# Nanobody variants against a bacterial PqqD family protein

The target was a bacterial PqqD family protein: MKKSEVEKSKINLLDLIPVRNIKWEKKEDGLIILFKPKFEHAFFKKYVLPRLKKPYYKIKLDHVGSFTWELCDGSLRVKEVAKNLKDKFGEDVEPLYDRLALFLKSLEKTHLIFYKRQNK

The starting nanobody (VHH), numbered sequentially along its chain, was: EVQLVESGGGVVQPGRSLRLSCAASGFTIRLIEMHWVRQAPGKGLEWIGNINYRGTTNYNPSLKSLVTISRDDSTNTLYLQMNSLRAEDTAIYYCARESGPFIAGGYLDYWGKGTLVTVSS

Predicted starting complex, target first:
């Protein structure tokens, strides 16, 4: 499989707009905690989840992840999020685009974000 | 799909060296922090060390002089070099992927099945 052929047929991630899709908190130290429900199926979410002692997994983001999460408010394309990360953290985040893509893919796959198409 | 497969375990005599391998598929090993963890018979998990995306390694202080972690980005493979093996190094050795990037205090979200190392005289 050639990379150029795959890329021609795919929607460019950099043009998508990530939007937060889960409960979250910002702690006093500025770090973000995400609250991922243990069950996603409607039946279990309605009847089982409220009866659990700990109905959520807590996911604590580091400084880079926390900054990224706050930018995922539906106002920025991924390429703009990346620029903000580079401006804020410099070389310490490199290889930036690959690492950001992996992070966002993980979040989208577990429904912690979704994407909308670019606005004008 | 993320998959981690350890190899290189076996029976070795005390004082010898052994290198374990962990072949990764479904992700690029350079982009995520990778760990080695072991479990001796009847004991809990013991963290050996890690290697981060920049290649910086950190080790359990009690093991630091005996182990070296490395990776080969071209083969997507993680390594654990162990020297001067002792009977107490008998364990199942696991490689594991840290959640991330950008996750604080990282938990290990994918594990291999492990490879058994037996140090026996």
């Amino acid at each position: 499989m050639k990379k150029s052929e795959v890329e021609k047929s795919k929607i460019n991630l950099l043009d998508l707009i990530p939007v937060r899709n889960i409960k979250w908190e910002k702690k006093e130290d500025g770090l973000i905690i995400l609250f991922k429900p243990k069950f996603e199926h409607a039946f279990f979410k309605k009847y089982v989840l409220p009866r659990l002692k700990k109905p959520y997994y807590k996911i604590k983001l580091d400084h880079v992840g926390s900054f990224t999460w706050e930018l995922c408010d539906g106002s920025l394309r991924v390429k703009e999020v990346a620029k903000n990360l580079k401006d804020k953290f410099g070389e310490d985040v490199e290889p930036l685009y690959d690492r950001l893509a992996l992070f966002l893919k993980s979040l989208e796959k577990t429904h912690l974000i979704f994407y909308k198409r670019q606005n004008k | 799909e993320v998959q981690l497969v350890e190899s290189g375990g076996g029976v070795v005599q005390p004082g010898r060296s052994l290198r374990l391998s962990c072949a990764a598929s479904g992700f690029t090993i350079r982009l995520i922090e990778m760990h080695w963890v072991r479990q001796a018979p009847g004991k809990g998990l013991e963290w050996i060390g890690n290697i981060n995306y920049r290649g910086t390694t950190n080790y359990n202080p009690s093991l630091k002089s005996l182990v070296t972690i490395s990776r080969d980005d071209s083969t997507n493979t993680l390594y654990l070099q162990m020297n001067s093996l002792r009977a107490e190094d008998t364990a199942i050795y696991y490689c594991a992927r840290e959640s991330g990037p950008f996750i604080a205090g990282g938990y290990l979200d994918y594990w291999g099945k492990g490879t058994l190392v037996t140090v026996s005289s």

All structures and binding outcomes described here were computed, and none was measured experimentally.

## Y53S

Binder Y53, in CDR2, hydrogen-bonded to the backbone of target D92 and lay against target R99. With Y53S in place, the binder was predicted to underperform the starting design, which remained the current lead. The mutant could not be placed reliably on the target. Serine was probably too small to replace the ring against R99.

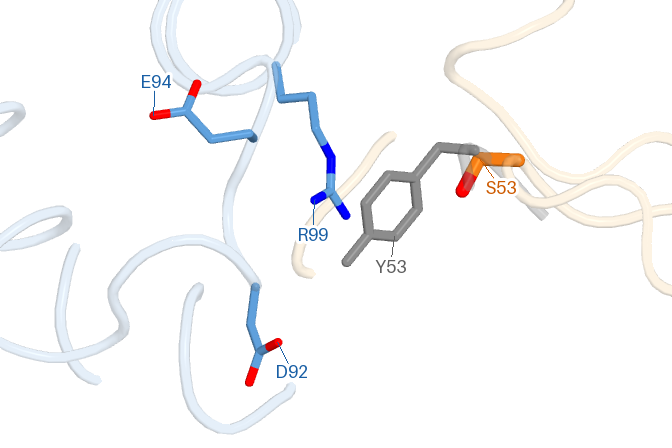
Y53S near target D92, E94 and R99, with the old side chain in gray, the new one in orange and target residues in blue. These views use one predicted model apiece and draw its polar contacts as dashes; some don't hold up in repeat predictions, and the text doesn't count them.

## F102R

Binder F102, in CDR3, sat among target V64, G65, R99, L100 and F103 and shared a main-chain hydrogen bond with target D62. With F102R, the binder was expected to bind far less tightly. No dependable binding geometry emerged, plausibly because arginine brought a positive charge into a largely nonpolar pocket bordered by target R99.

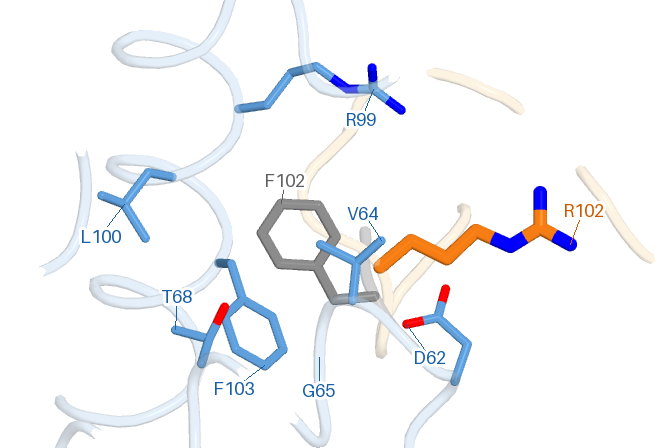
F102R with target D62, V64, G65, R99, L100 and F103.

## P101Q

Binder P101, in CDR3, rested on the helical target residues R99, L102 and F103. Modelling suggested that P101Q might render the binder less potent at binding than the current lead. The mutant's contacts were uncertain. Glutamine may have sacrificed both a compact nonpolar surface and proline's restraint on the loop.

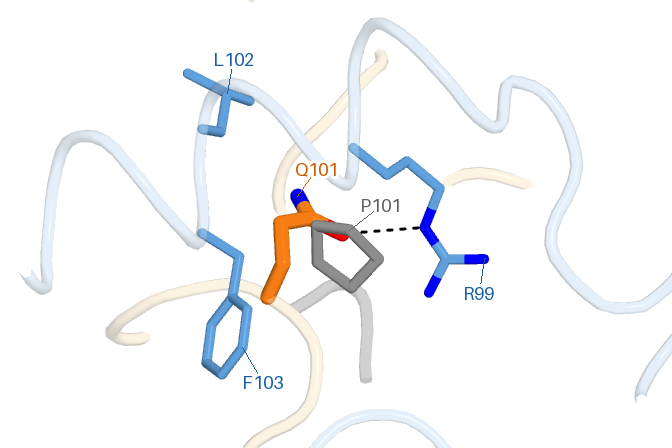
P101Q beside target R99, L102 and F103.

## F102Y

This mutation added a hydroxyl to binder F102, whose ring contacted target V64, G65, R99, L100 and F103. The F102Y mutant was predicted to be a stronger binder and became the current lead. Tyrosine kept those contacts and the main-chain bond to target D62, while binder L31 gained a backbone hydrogen bond to target R99. The pocket apparently accommodated the hydroxyl, perhaps with a small, favorable shift in how the binder sat.

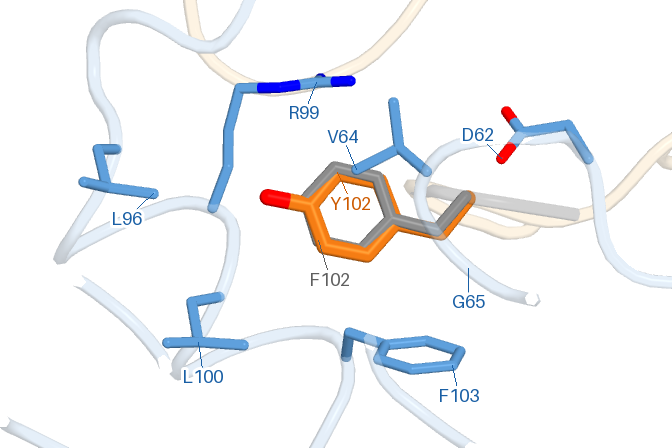
F102Y among target D62, V64, G65, R99, L100 and F103.

## Y53F

This mutation removed the hydroxyl from binder Y53, which bonded to the backbone of target D92 and leaned on target R99. With Y53F in place, the binder appeared roughly to match the current lead in predicted binding, and Y53 was kept. Phenylalanine lost the hydrogen bond but still met R99. Taken with Y53S, this suggested that the ring mattered more than the hydroxyl.

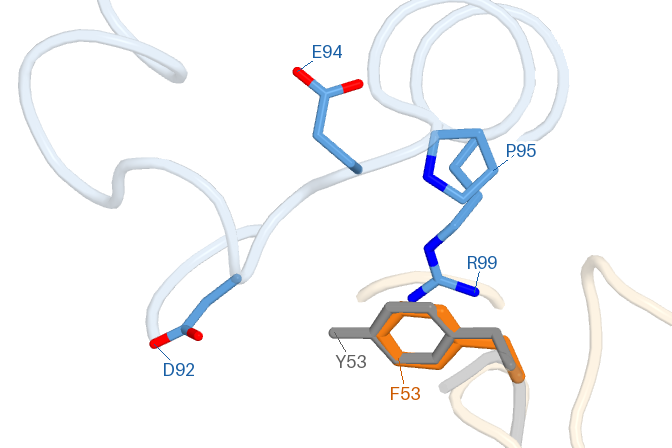
Y53F near target D92, E94, P95 and R99.

## P101Y

Tyrosine replaced binder P101, which had contacted target R99, L102 and F103 in the starting design. With P101Y, the binder was expected to bind far less tightly than the current lead. No reliable complex was obtained. The bulky ring may not have fitted against the target helix, and the loop again lost its proline.

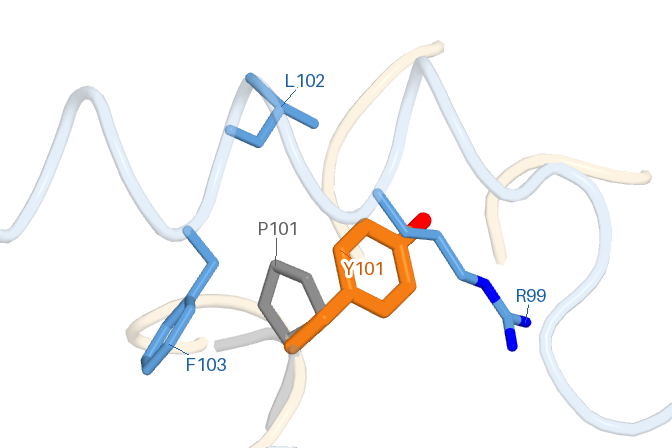
P101Y beside target R99, L102 and F103.

## L31E

Binder L31, in CDR1, touched target D98, R99 and L102 and made a backbone hydrogen bond to R99. The prediction indicated that L31E might render the binder far less potent at binding than the current lead. Its position on the target was unresolved. Glutamate probably gave up nonpolar packing and placed a negative charge near target D98, costs that the neighboring R99 did not seem to offset.

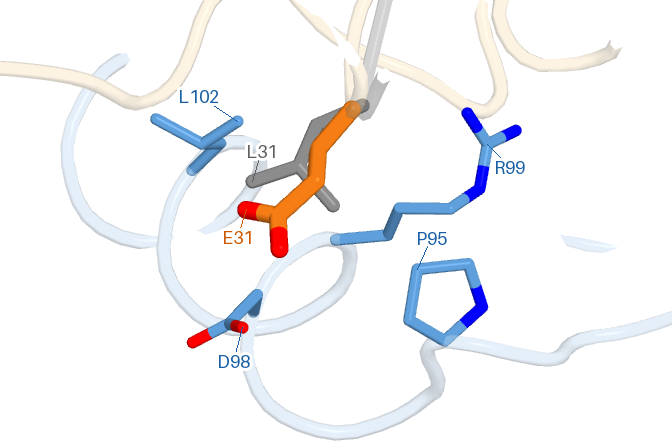
L31E with target P95, D98, R99 and L102.

## Y102K

Binder Y102 occupied the pocket formed by target V64, G65, R99, L100 and F103. As a variant of the current lead, Y102K was predicted to be a far weaker binder. Its contacts could not be assigned with confidence. As with arginine, a flexible, charged side chain seemed a poor substitute for an aromatic ring.

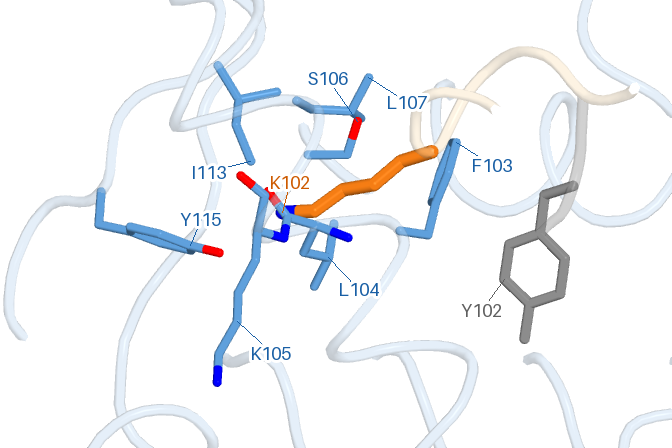
Y102K laid onto the earlier design's pose, with target F103, L104, K105, S106 and L107.

## Y102T

Threonine replaced binder Y102, which filled that same pocket and shared a main-chain bond with target D62. With Y102T in place, the binder was predicted to fall far short of the current lead. The mutant had no well-defined placement. A short, branched side chain probably left the pocket unfilled, suggesting that avoiding charge was not enough.

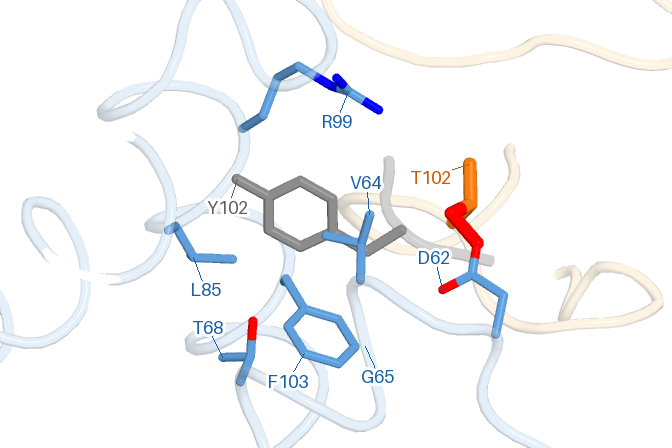
Y102T with target D62, V64, G65, T68, R99 and F103.

## G100F

Binder G100, in CDR3, had no persistent contact with the target. With G100F, the binder was expected to bind more tightly, and this mutant, which also carried F102Y, became the current lead. The new ring reached target I59, L61, F103, S106 and L107. In addition, binder Y102 gained a hydrogen bond to the backbone of target L100, and binder Y107 met target I59. Phenylalanine probably covered a mostly hydrophobic patch that glycine had left vacant, and it may also have steadied the loop.

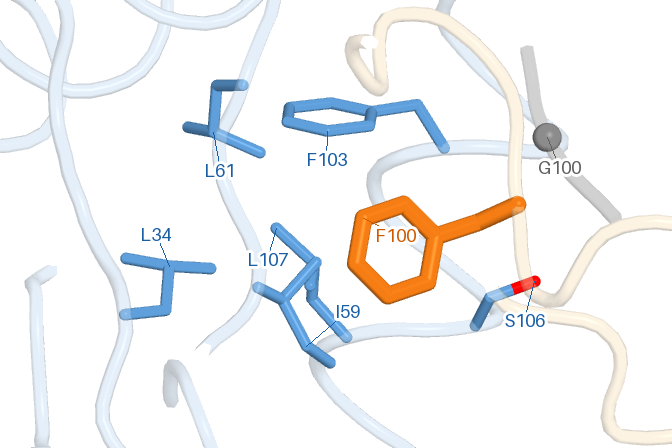
G100F among target L34, I59, L61, F103, S106 and L107.

## R30M and E33T

Two CDR1 mutations were made together. Binder R30 only grazed target P95, and binder E33 made no lasting target contact. Modelling suggested that R30M with E33T might render the binder more potent at binding, and the double mutant became the current lead. M30 settled against P95, whereas T33 still had no stable partner on the target. Methionine may have suited the nonpolar proline ring better than arginine did, but neither mutation was tested alone, so the gain could not be assigned to either.

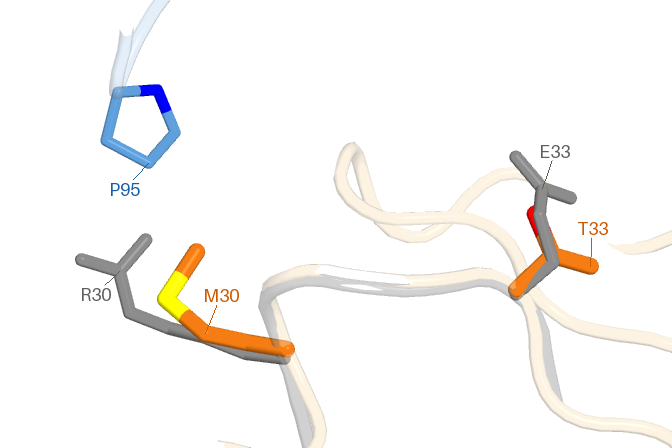
R30M and E33T shown with target P95.

## R54Y

Binder R54, in CDR2, formed a salt bridge with target D92. As a variant of the current lead, R54Y was computed to be a far weaker binder. Tyrosine bonded to the D92 backbone instead, while binder Y53 lost its own bond there and binder Y102 lost both its bond and its packing with target L100. New contacts arose from binder L31, F100 and A104 to target L102, L112 and D62, respectively. These apparently could not make up for the missing charge pair and the disturbed pocket.

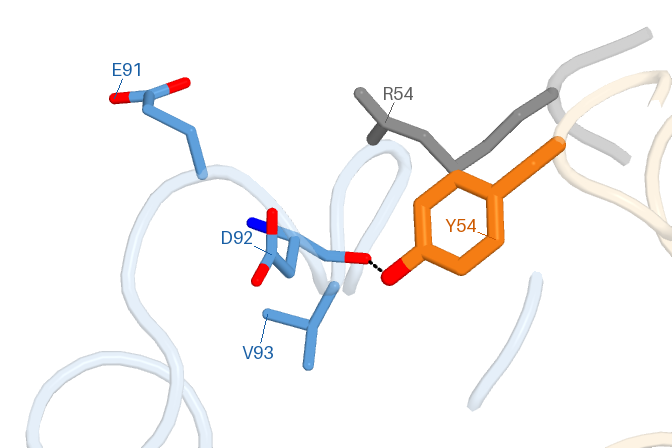
R54Y near target E91, D92 and V93.

## Y102F

This mutation restored phenylalanine at binder position 102, where tyrosine now both filled the pocket and bonded to the backbone of target L100. With Y102F in place, the binder was predicted to underperform the current lead. The ring contacts and the main-chain bond to target D62 survived, but the bond to L100 did not. This pointed to a useful role for the hydroxyl, in agreement with F102Y.

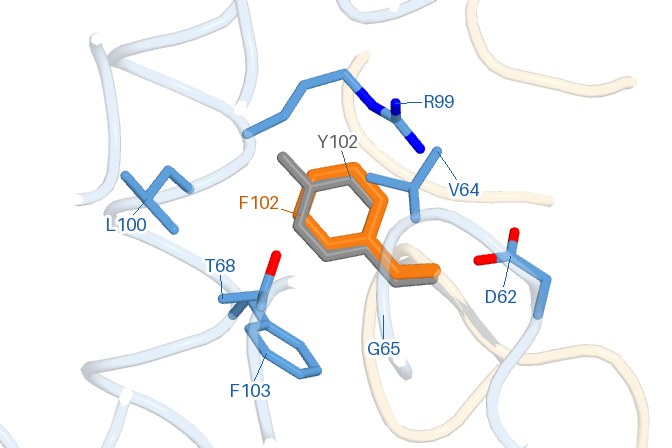
Y102F among target D62, V64, G65, R99, L100 and F103.

## P101I

In the current lead, binder P101 lay against target L102 and F103. With P101I, the binder was expected to bind far less tightly. Isoleucine touched target R99 and F103, but the adjacent binder F100 lost contact with target I59, L61 and F103, while binder A104 gained one with target D62. Since polar, aromatic and aliphatic replacements all fared worse, proline probably served to shape CDR3 and orient its neighbors.

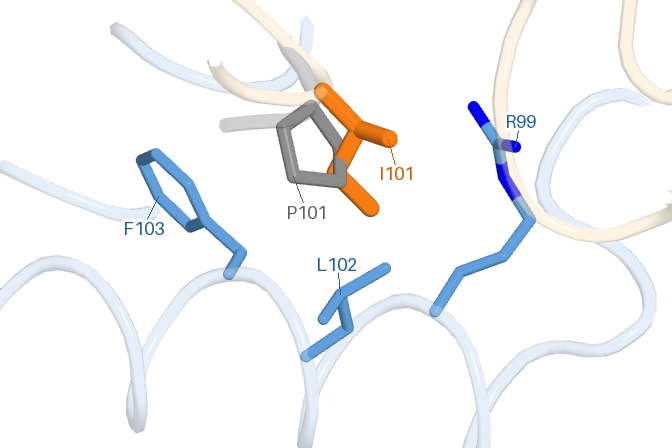
P101I beside target R99, L102 and F103.

## R97K and F100I

In CDR3, binder R97 made only glancing contact with target L102 and S106, while binder F100 covered target I59, L61, F103, S106 and L107. The prediction indicated that R97K with F100I might render the binder far less potent at binding than the current lead. K97 had no sustained target contact, and I100 reached only target F103 and S106.

Binder P101 also lost contact with target F103, binder Y107 with target I59, and binder Y102 lost its bond to target L100. Meanwhile, binder L31 gained contact with target L102, and binder R54 bonded to the backbones of target E91 and E94. Poorer coverage of the hydrophobic patch was a plausible cause, although the effect of R97K could not be separated from it.

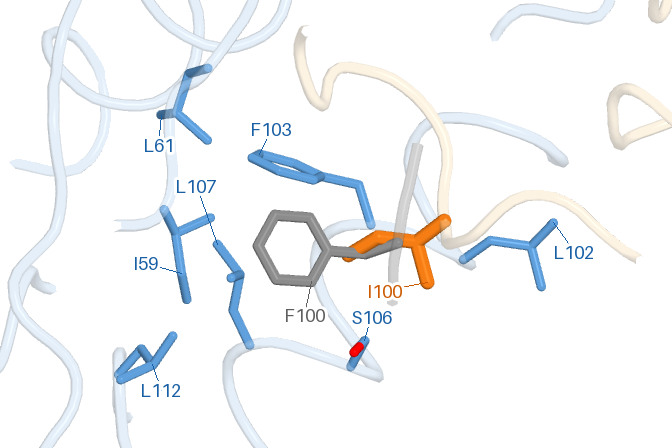
F100I with target I59, L61, F103, S106 and L107.

## Final design and the preferences of the target

The best design carried R30M, E33T, G100F and F102Y. It was predicted to bind far better than the starting nanobody, and its interface was modelled with confidence.

Its sequence was: EVQLVESGGGVVQPGRSLRLSCAASGFTIMLITMHWVRQAPGKGLEWIGNINYRGTTNYNPSLKSLVTISRDDSTNTLYLQMNSLRAEDTAIYYCARESFPYIAGGYLDYWGKGTLVTVSS

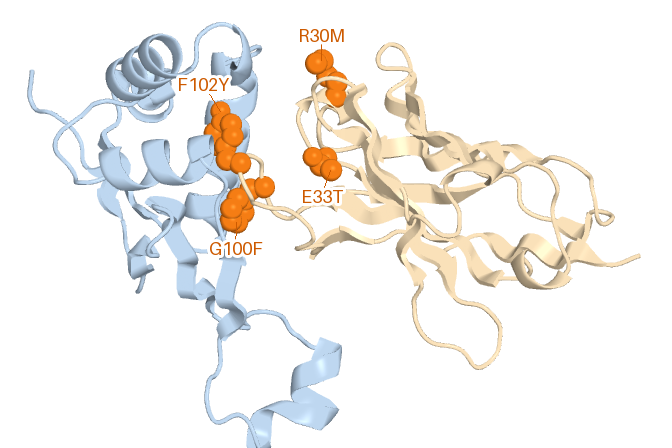
The whole final complex, with the target in pale blue, the binder in pale orange and side chains that differ from the start as orange spheres.

The predictions favored an interface centered on binder CDR3, with two aromatic residues flanking a proline. At position 100, phenylalanine covered the patch around target I59, L61, F103 and L107. At 101, proline was preferred to every replacement tried. At 102, the pocket between the target helices called for an aromatic ring, preferably tyrosine, which could also bond to the backbone of target L100. Further along the loop, binder I103 and Y107 touched target I59, binder A104 and Y107 bonded to the backbone of target K60, and binder D109 paired with target K36, although these positions were not varied.

Outside CDR3, the predictions favored nonpolar leucine at binder position 31, an aromatic ring at 53 against target R99, and positively charged arginine at 54 opposite target D92. Binder M30 and T33 were favored as a pair. The changes to the binder that they disfavored were charged or small residues at 102, replacement of P101, glutamate at 31, serine at 53, tyrosine at 54, and the combination of R97K with F100I.